# Designing a minibinder against an HK97-gp10 tail component

The target is the bacteriophage HK97-gp10 tail component from Actinomadura madurae.

Target sequence: MPAGIDRPFRTVRVHVQTKHAATDRTGPEVAADALQNWYDNRVRRGARVTPVGVGERGYGVTDKATYVVIVARVEVFDVHAKFRVSNAVVDVSARTHDQPGVEERAQVDGLAKRVAARLNSFG

Starting binder sequence: MIEIEVTALDDPETSPPRYEREDGFIVVTQRRPGFRVRLRRAADDDDTPLRDGLRDLIDDSELIALRR

This is the structural model for those sequences.
Amino acid sequence: MPAGIDRPFRTVRVHVQTKHAATDRTGPEVAADALQNWYDNRVRRGARVTPVGVGERGYGVTDKATYVVIVARVEVFDVHAKFRVSNAVVDVSARTHDQPGVEERAQVDGLAKRVAARLNSFG
Amino acid sequence: MIEIEVTALDDPETSPPRYEREDGFIVVTQRRPGFRVRLRRAADDDDTPLRDGLRDLIDDSELIALRR
């Protein structure tokens, strides 16, 4: 991978999972529980999960993965903003091959805010 | 469930949408100038308003802005 010169992100992903009401909880309550369970599990496993100002109780996390391709190690970083809008649990992420910093975090969080705004306009 | 993925491409070629069924999902892939869009959704999920709203995000330049 070329170093130092180029492109912060080549892939952007938006994942939305809606939750349906259960016998004893509304859809938004089910979604809130799912997000809380995700947070609790990530923190318990040692992830650095930080709050972000997106949706209901938004969180930021950066995941690192290393692959061996033929004879080389390839590192990728996935910068996530995970949050809730009503009954939807949303994950906005972008992938880079360089160590992400404050600017990369801000770009993903900004996109996540716009996603949240679009989802709110449907309802 | 709906997932949209936008990947930067170096090449301006385009293609019509192609859809596939994968283990309870419908996957739609399309090449647009400079990027590829892949949408994956649950085949039995009737989330049409959500899908339409997220399609507007693809047509909006905001997802594309992160690639450069």

Every structure and effect on binding described here is a computed estimate, presumably a reasonable one, and none has been measured.

## Step 1: L66A

What happens when a leucine near the end of the binder's first helix shrinks to alanine? L66A is predicted to bind better and becomes the running best. The leucine only grazes target F9, and the alanine makes no lasting contact. The binder shifts, bringing its I64 against target L111 in place of its L63, and its D56 against target R118. Binder E5 loses its salt bridge to target R13. Removing bulk may let the helix settle differently.

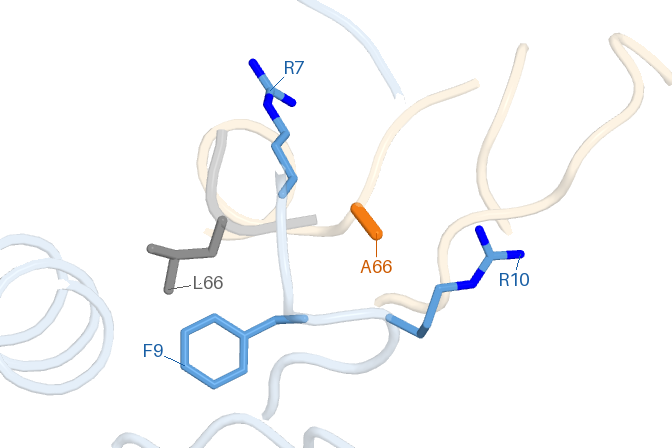
L66A near target R7, F9 and R10, with the old binder overlaid on the new pose, the old side chain gray, the new one orange and target residues blue. Only one of the repeated predictions is pictured each time, with dashes for its possible hydrogen bonds; some don't hold up in repeat predictions, and the text doesn't count them.

## Step 2: I64L

Does it matter where this helix side chain branches? With I64L, predicted binding is about the same, so the running best stays. Isoleucine rests on target V12 and L111, while leucine also reaches target F9 and Q107. The wider reach brings no evident advantage here.

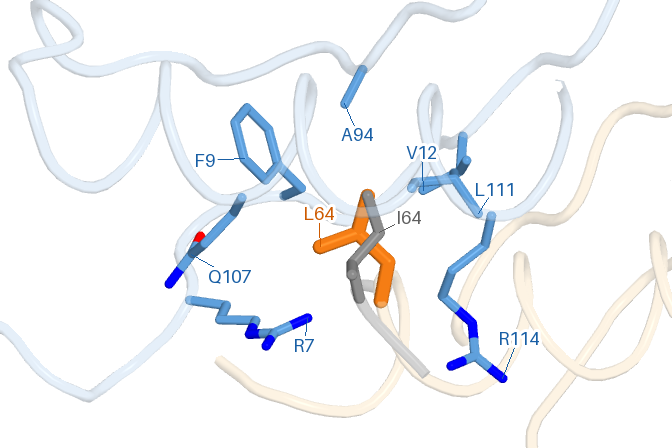
I64L among target residues including F9, V12, Q107 and L111.

## Step 3: D59A

Does the same helix need its charge at position 59? The calculation is indifferent to D59A, and the edit is dropped. Neither aspartate nor alanine holds a contact with the target, which probably explains the tolerance.

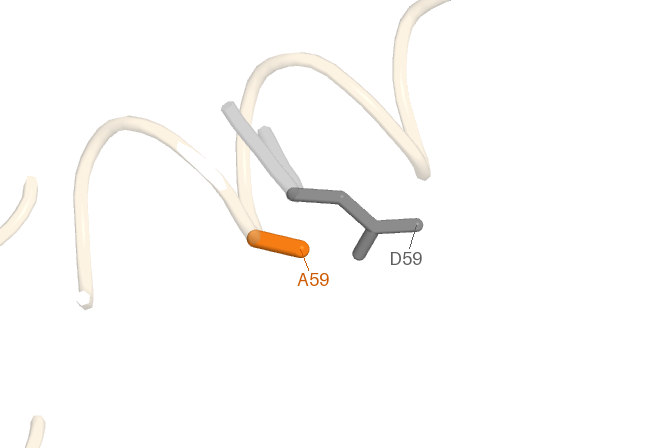
D59A, with no target residue near enough to draw.

## Step 4: E5Q and S61N

What if amides go into both the binder's first strand and its helix? E5Q with S61N is strongly disfavored by the calculation and is discarded. Binder E5 packs against target T11, whereas glutamine only brushes target R13. Binder S61 sits against target V12, a contact asparagine loses. The pose shifts, and binder I64 leaves target L111. Losing a charge near an arginine could hurt, as could putting an amide beside a valine, but the two effects cannot be separated.

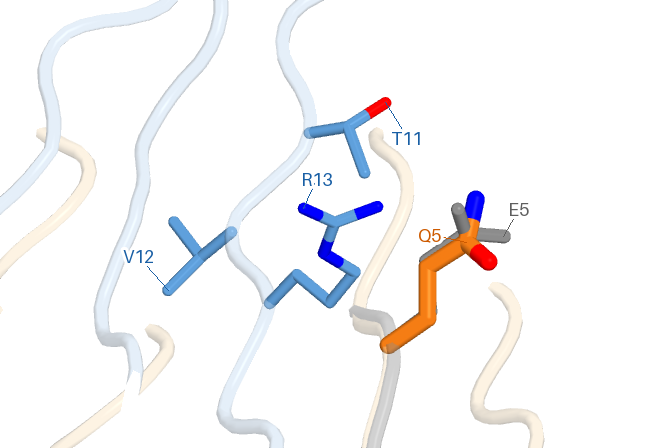
E5Q beside target T11, V12 and R13.

## Step 5: I2L

Can leucine stand in for isoleucine at the start of the binder's first strand? I2L is predicted to bind about as well, and the running best is unchanged. Both residues hydrogen-bond to target V16, backbone to backbone, so this pairing does not require isoleucine.

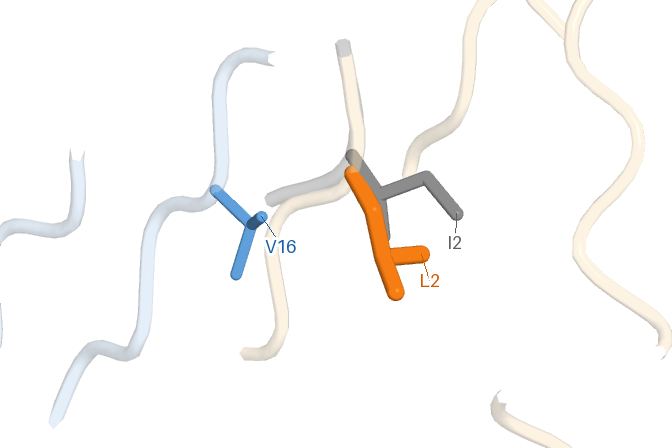
I2L next to target V16.

## Step 6: I2T and L63V

How do smaller side chains fare at strand position 2 and helix position 63? Predicted binding is far weaker with I2T and L63V, and neither is kept. Beforehand, binder I2 pairs with target V16 and binder L63 just grazes target R114. Afterward, the binder cannot be placed reliably, so there are no new contacts to interpret. Threonine is more polar than isoleucine and valine suits helices less than leucine, so either might be responsible.

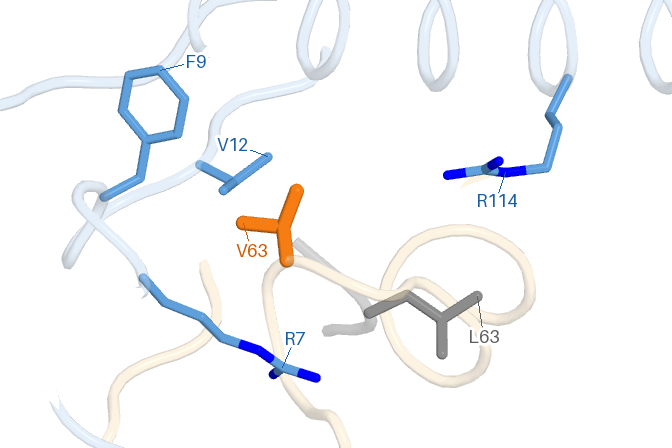
L63V near target R7, F9, V12 and R114, with the variant overlaid on the earlier pose.

## Step 7: S61M

What does a long, nonpolar side chain do at helix position 61? The calculation favors S61M, making it the new running best. Serine touches only target V12. Methionine extends to R13 and V14 on the same target strand and to L111 on a target helix, plausibly filling a hydrophobic space between strand and helix. Nearby, binder D52 meets target F122 and the backbone of binder G53 hydrogen-bonds to target R118, while binder D56 and L57 let go of target R118 and V115, respectively.

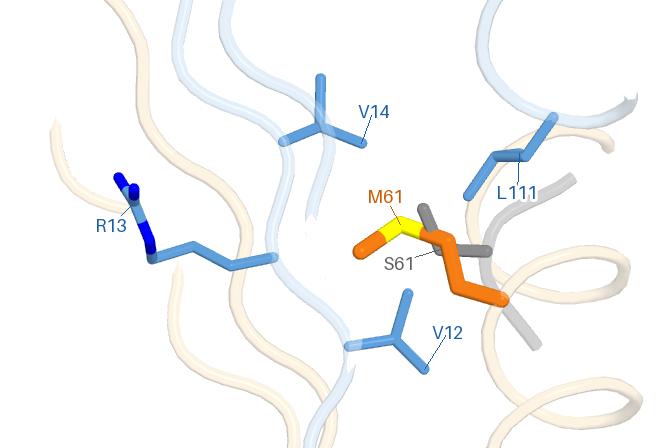
S61M with target V12, R13, V14 and L111.

## Step 8: M61V

Will any hydrophobic residue serve there? M61V is predicted to bind worse, so methionine stays. Valine retains target V12 and L111 but falls short of target R13 and V14. Other helix contacts rearrange too, yet the simplest inference is that this site rewards reach as well as hydrophobicity.

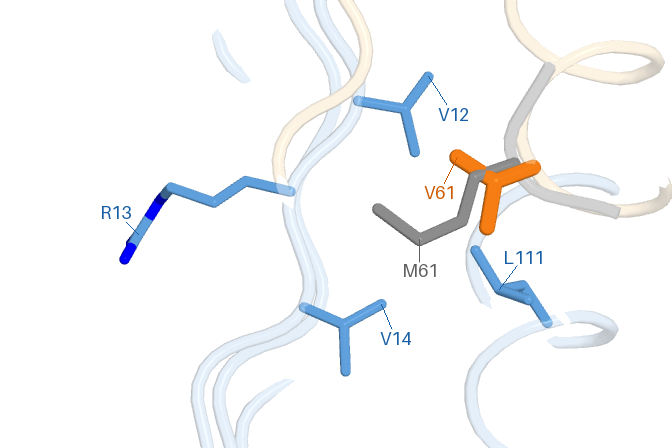
M61V with target V12, R13, V14 and L111.

## Step 9: E13A and R41Y

What comes of changing a binder loop and its fourth strand together? E13A with R41Y leaves predicted binding essentially level, and the pair is set aside. Neither position has a stable contact with the target before or after, so their charges appear dispensable.

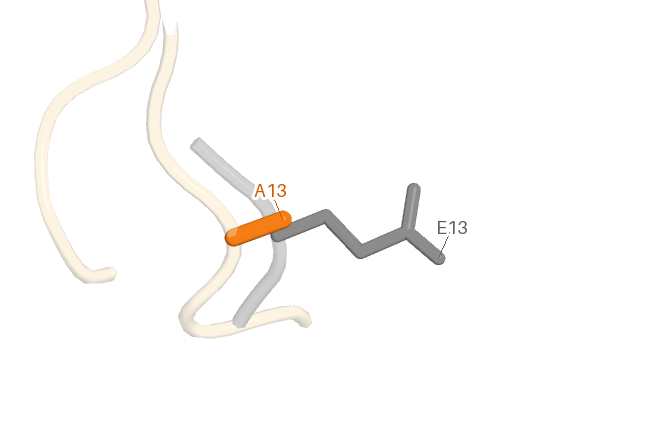
E13A, with no target residue within drawing range.

## Step 10: I2A and M61V

What if positions 2 and 61 both shrink? The design with I2A and M61V is predicted to bind far worse and is dropped. Binder I2 packs on target V16 and pairs with its backbone, but alanine bonds to target T18 instead as the pose shifts. Of methionine's partners, valine keeps only target V14, and binder E3 loses its salt bridge to target R13. Because M61V alone costs less, I2A seems to add harm, perhaps because a larger side chain holds the strand in register.

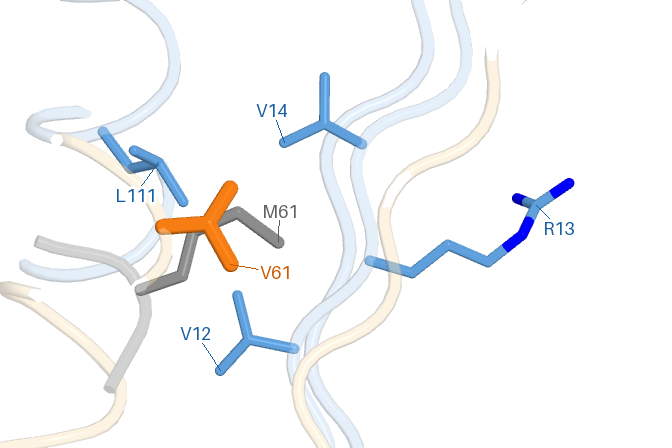
M61V, made alongside I2A, with target V12, R13, V14 and L111.

## Step 11: G53A

Does the binder's helix care about an added methyl group at position 53? G53A is neither favored nor disfavored, and glycine remains. The backbone hydrogen bond from glycine to target R118 gives way to alanine packing on target F122. Binder P49 and L50 also meet that ring as binder D52 leaves it, in what looks like an even exchange.

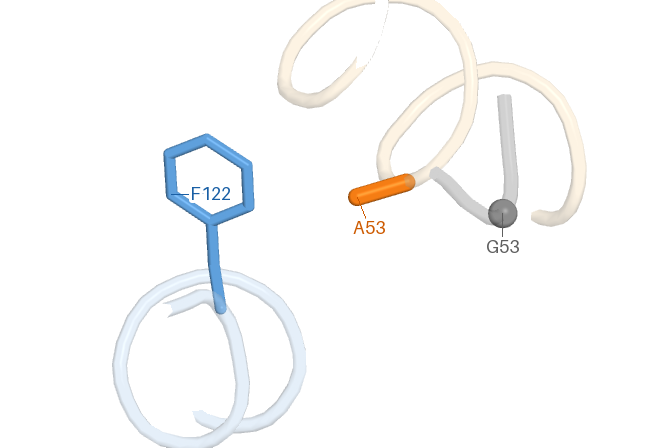
G53A beside target F122, with the old binder overlaid on the new pose.

## Step 12: V6F

How does an aromatic ring fare in the middle of the binder's first strand? Predicted binding is much weaker with V6F, so valine is retained. Both residues pair with the backbone of target V12. The binder's D52 loses target F122 and its G53 loses target R118, but both losses also occur harmlessly in step 11. The contacts leave the result unexplained, though the ring may be too bulky for its surroundings.

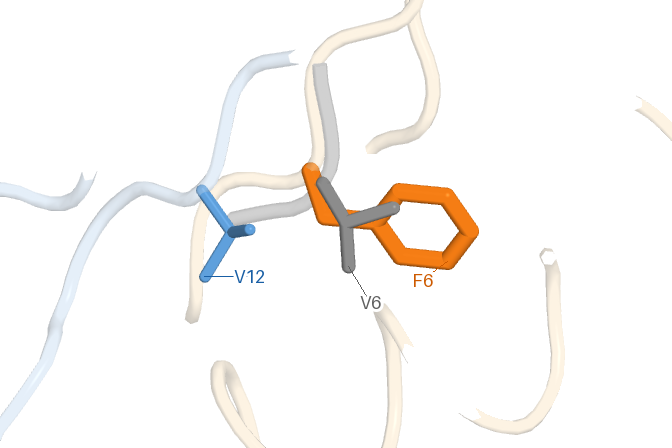
V6F next to target V12.

## Step 13: I2F

And the same ring at position 2? I2F makes no real difference to predicted binding and is not adopted. Phenylalanine preserves the backbone pairing with target V16, although isoleucine's packing against that residue is lost. The end of the strand presumably has more room than its middle.

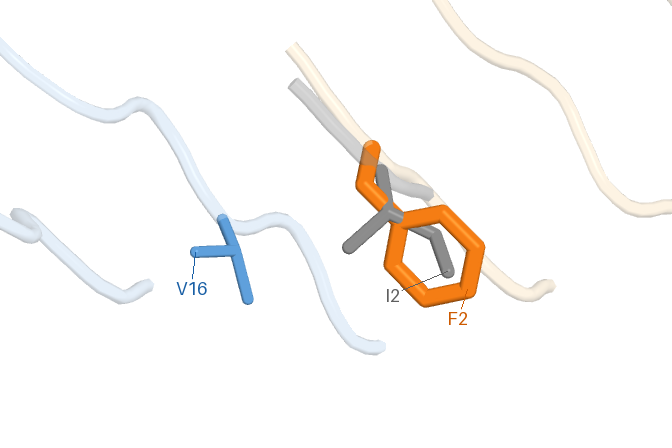
I2F next to target V16.

## Step 14: D10G

Does the loop after that strand need its aspartate? The calculation rates D10G about equal to the running best, which stands. Binder D10 forms a salt bridge with target R10 in the starting design, but by now it has no persistent contact, and glycine has none either. There seems to be little to lose.

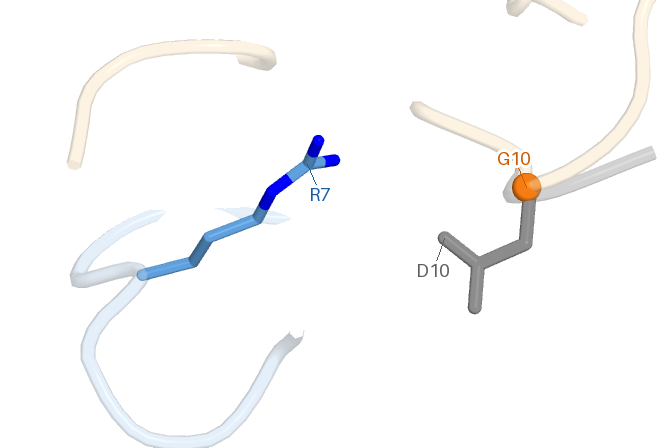
D10G near target R7.

## Step 15: D52E and I64L

What happens when a longer acid at helix position 52 accompanies leucine at 64? D52E with I64L is predicted to bind better, and both enter the running best. Glutamate gives up aspartate's contact with target F122. Leucine loses isoleucine's backbone hydrogen bond to target R10, keeps target V12 and L111, and adds target F9 and Q107. Elsewhere, binder A8 gains a hydrogen bond to target R10 and binder L54 packs on target V16. Leucine's broader packing is a tempting explanation, but I64L alone is neutral in step 2, before M61 is present, so neither edit can take the credit.

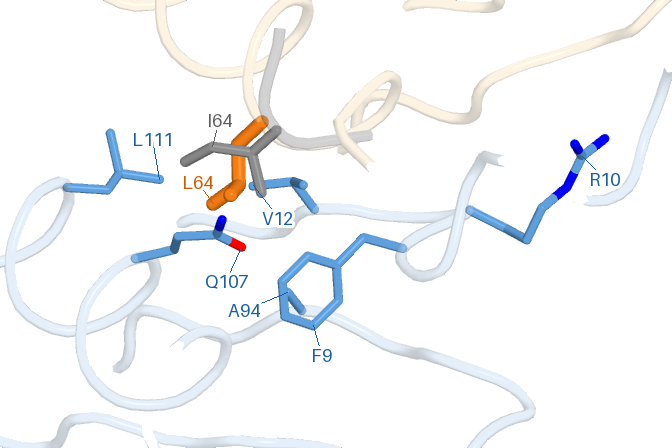
I64L, made alongside D52E, among target residues including F9, R10, V12, Q107 and L111.

## Step 16: A8P and M61L

What about proline at the end of the first strand, together with leucine at 61? Predicted binding holds roughly steady with A8P and M61L, and neither is carried forward. Proline, which lacks a backbone NH, loses alanine's hydrogen bonds to target R10 and leans on target R7. Leucine keeps methionine's contacts with target V12, V14 and L111, missing only R13. This fits a preference for a sizable hydrophobe at 61, although the two edits could be offsetting each other.

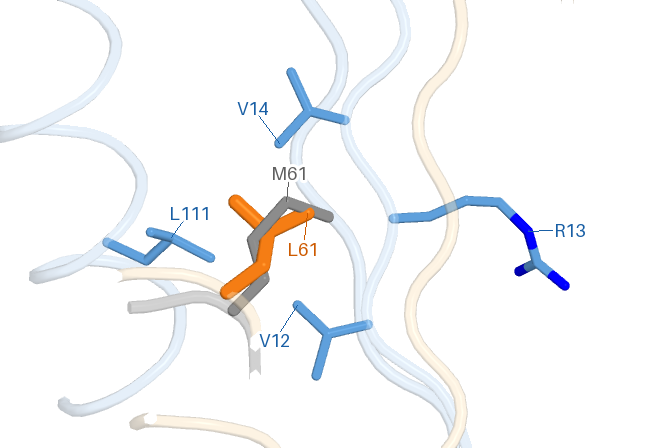
M61L, made alongside A8P, with target V12, R13, V14 and L111.

## Step 17: R67P

How does the binder's tail respond to proline? R67P is predicted to bind about equally well, leaving the running best in place. Arginine lies against target Q107, whereas proline touches target I5 and R7. The tail appears able to swap partners at little cost.

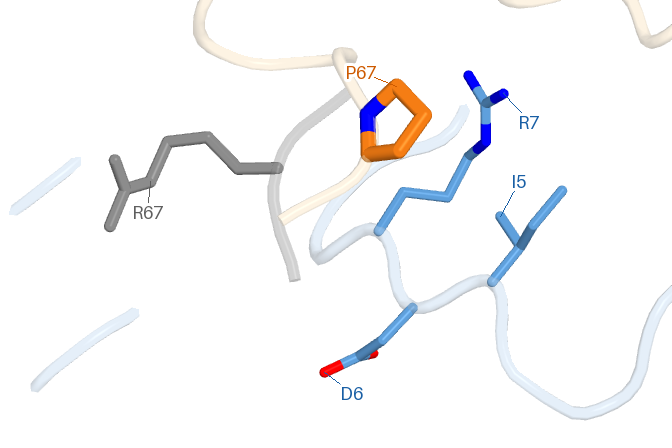
R67P near target I5, D6 and R7, with the old binder overlaid on the new pose.

## What the target wants from a binder

The best design overall comes from step 15 and carries D52E, S61M, I64L and L66A. Its predicted binding is far stronger than that of the starting design, and its interface is modelled with confidence.

Final binder sequence: MIEIEVTALDDPETSPPRYEREDGFIVVTQRRPGFRVRLRRAADDDDTPLREGLRDLIDDMELLAARR

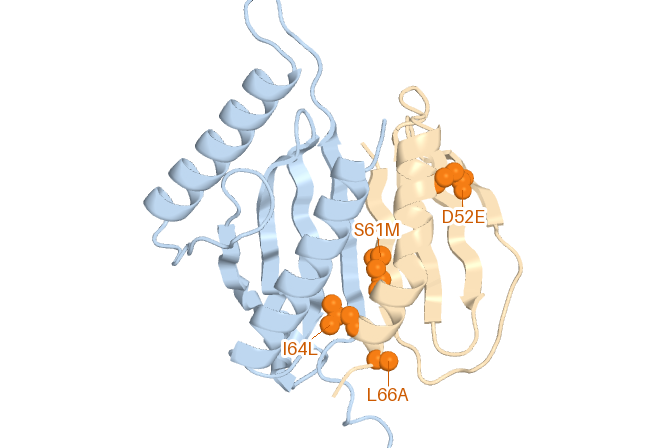
The final complex, with the target pale blue, the binder pale orange and side chains that differ from the start as orange spheres.

The predictions favor a binder strand that pairs with the target's strand, matching binder I2, I4, V6 and A8 to target V16, V14, V12 and R10. Position 2 accepts isoleucine, leucine or phenylalanine, while position 6 prefers compact valine to phenylalanine. Acidic side chains complement the target's arginines, with binder E3 and E5 at target R13, binder D10 at target R10, binder D56 at target R118 and binder D60 at target R114, though D10 appears optional.

Beside this strand, the predictions favor a helix with a hydrophobic face. The clearest preference is for a long nonpolar side chain at binder position 61, methionine or possibly leucine, reaching target V12, V14 and L111. Binder L64 covers the neighboring patch around target F9 and L111, binder L50, L54 and L57 cover target V16, V115 and F122, and small alanine is preferred to leucine at binder position 66.

The calculations argue against valine at binder position 61 and a bulky ring at 6. Small residues at 2, and the combination of E5Q with S61N, also warrant caution, although that evidence comes only from paired edits.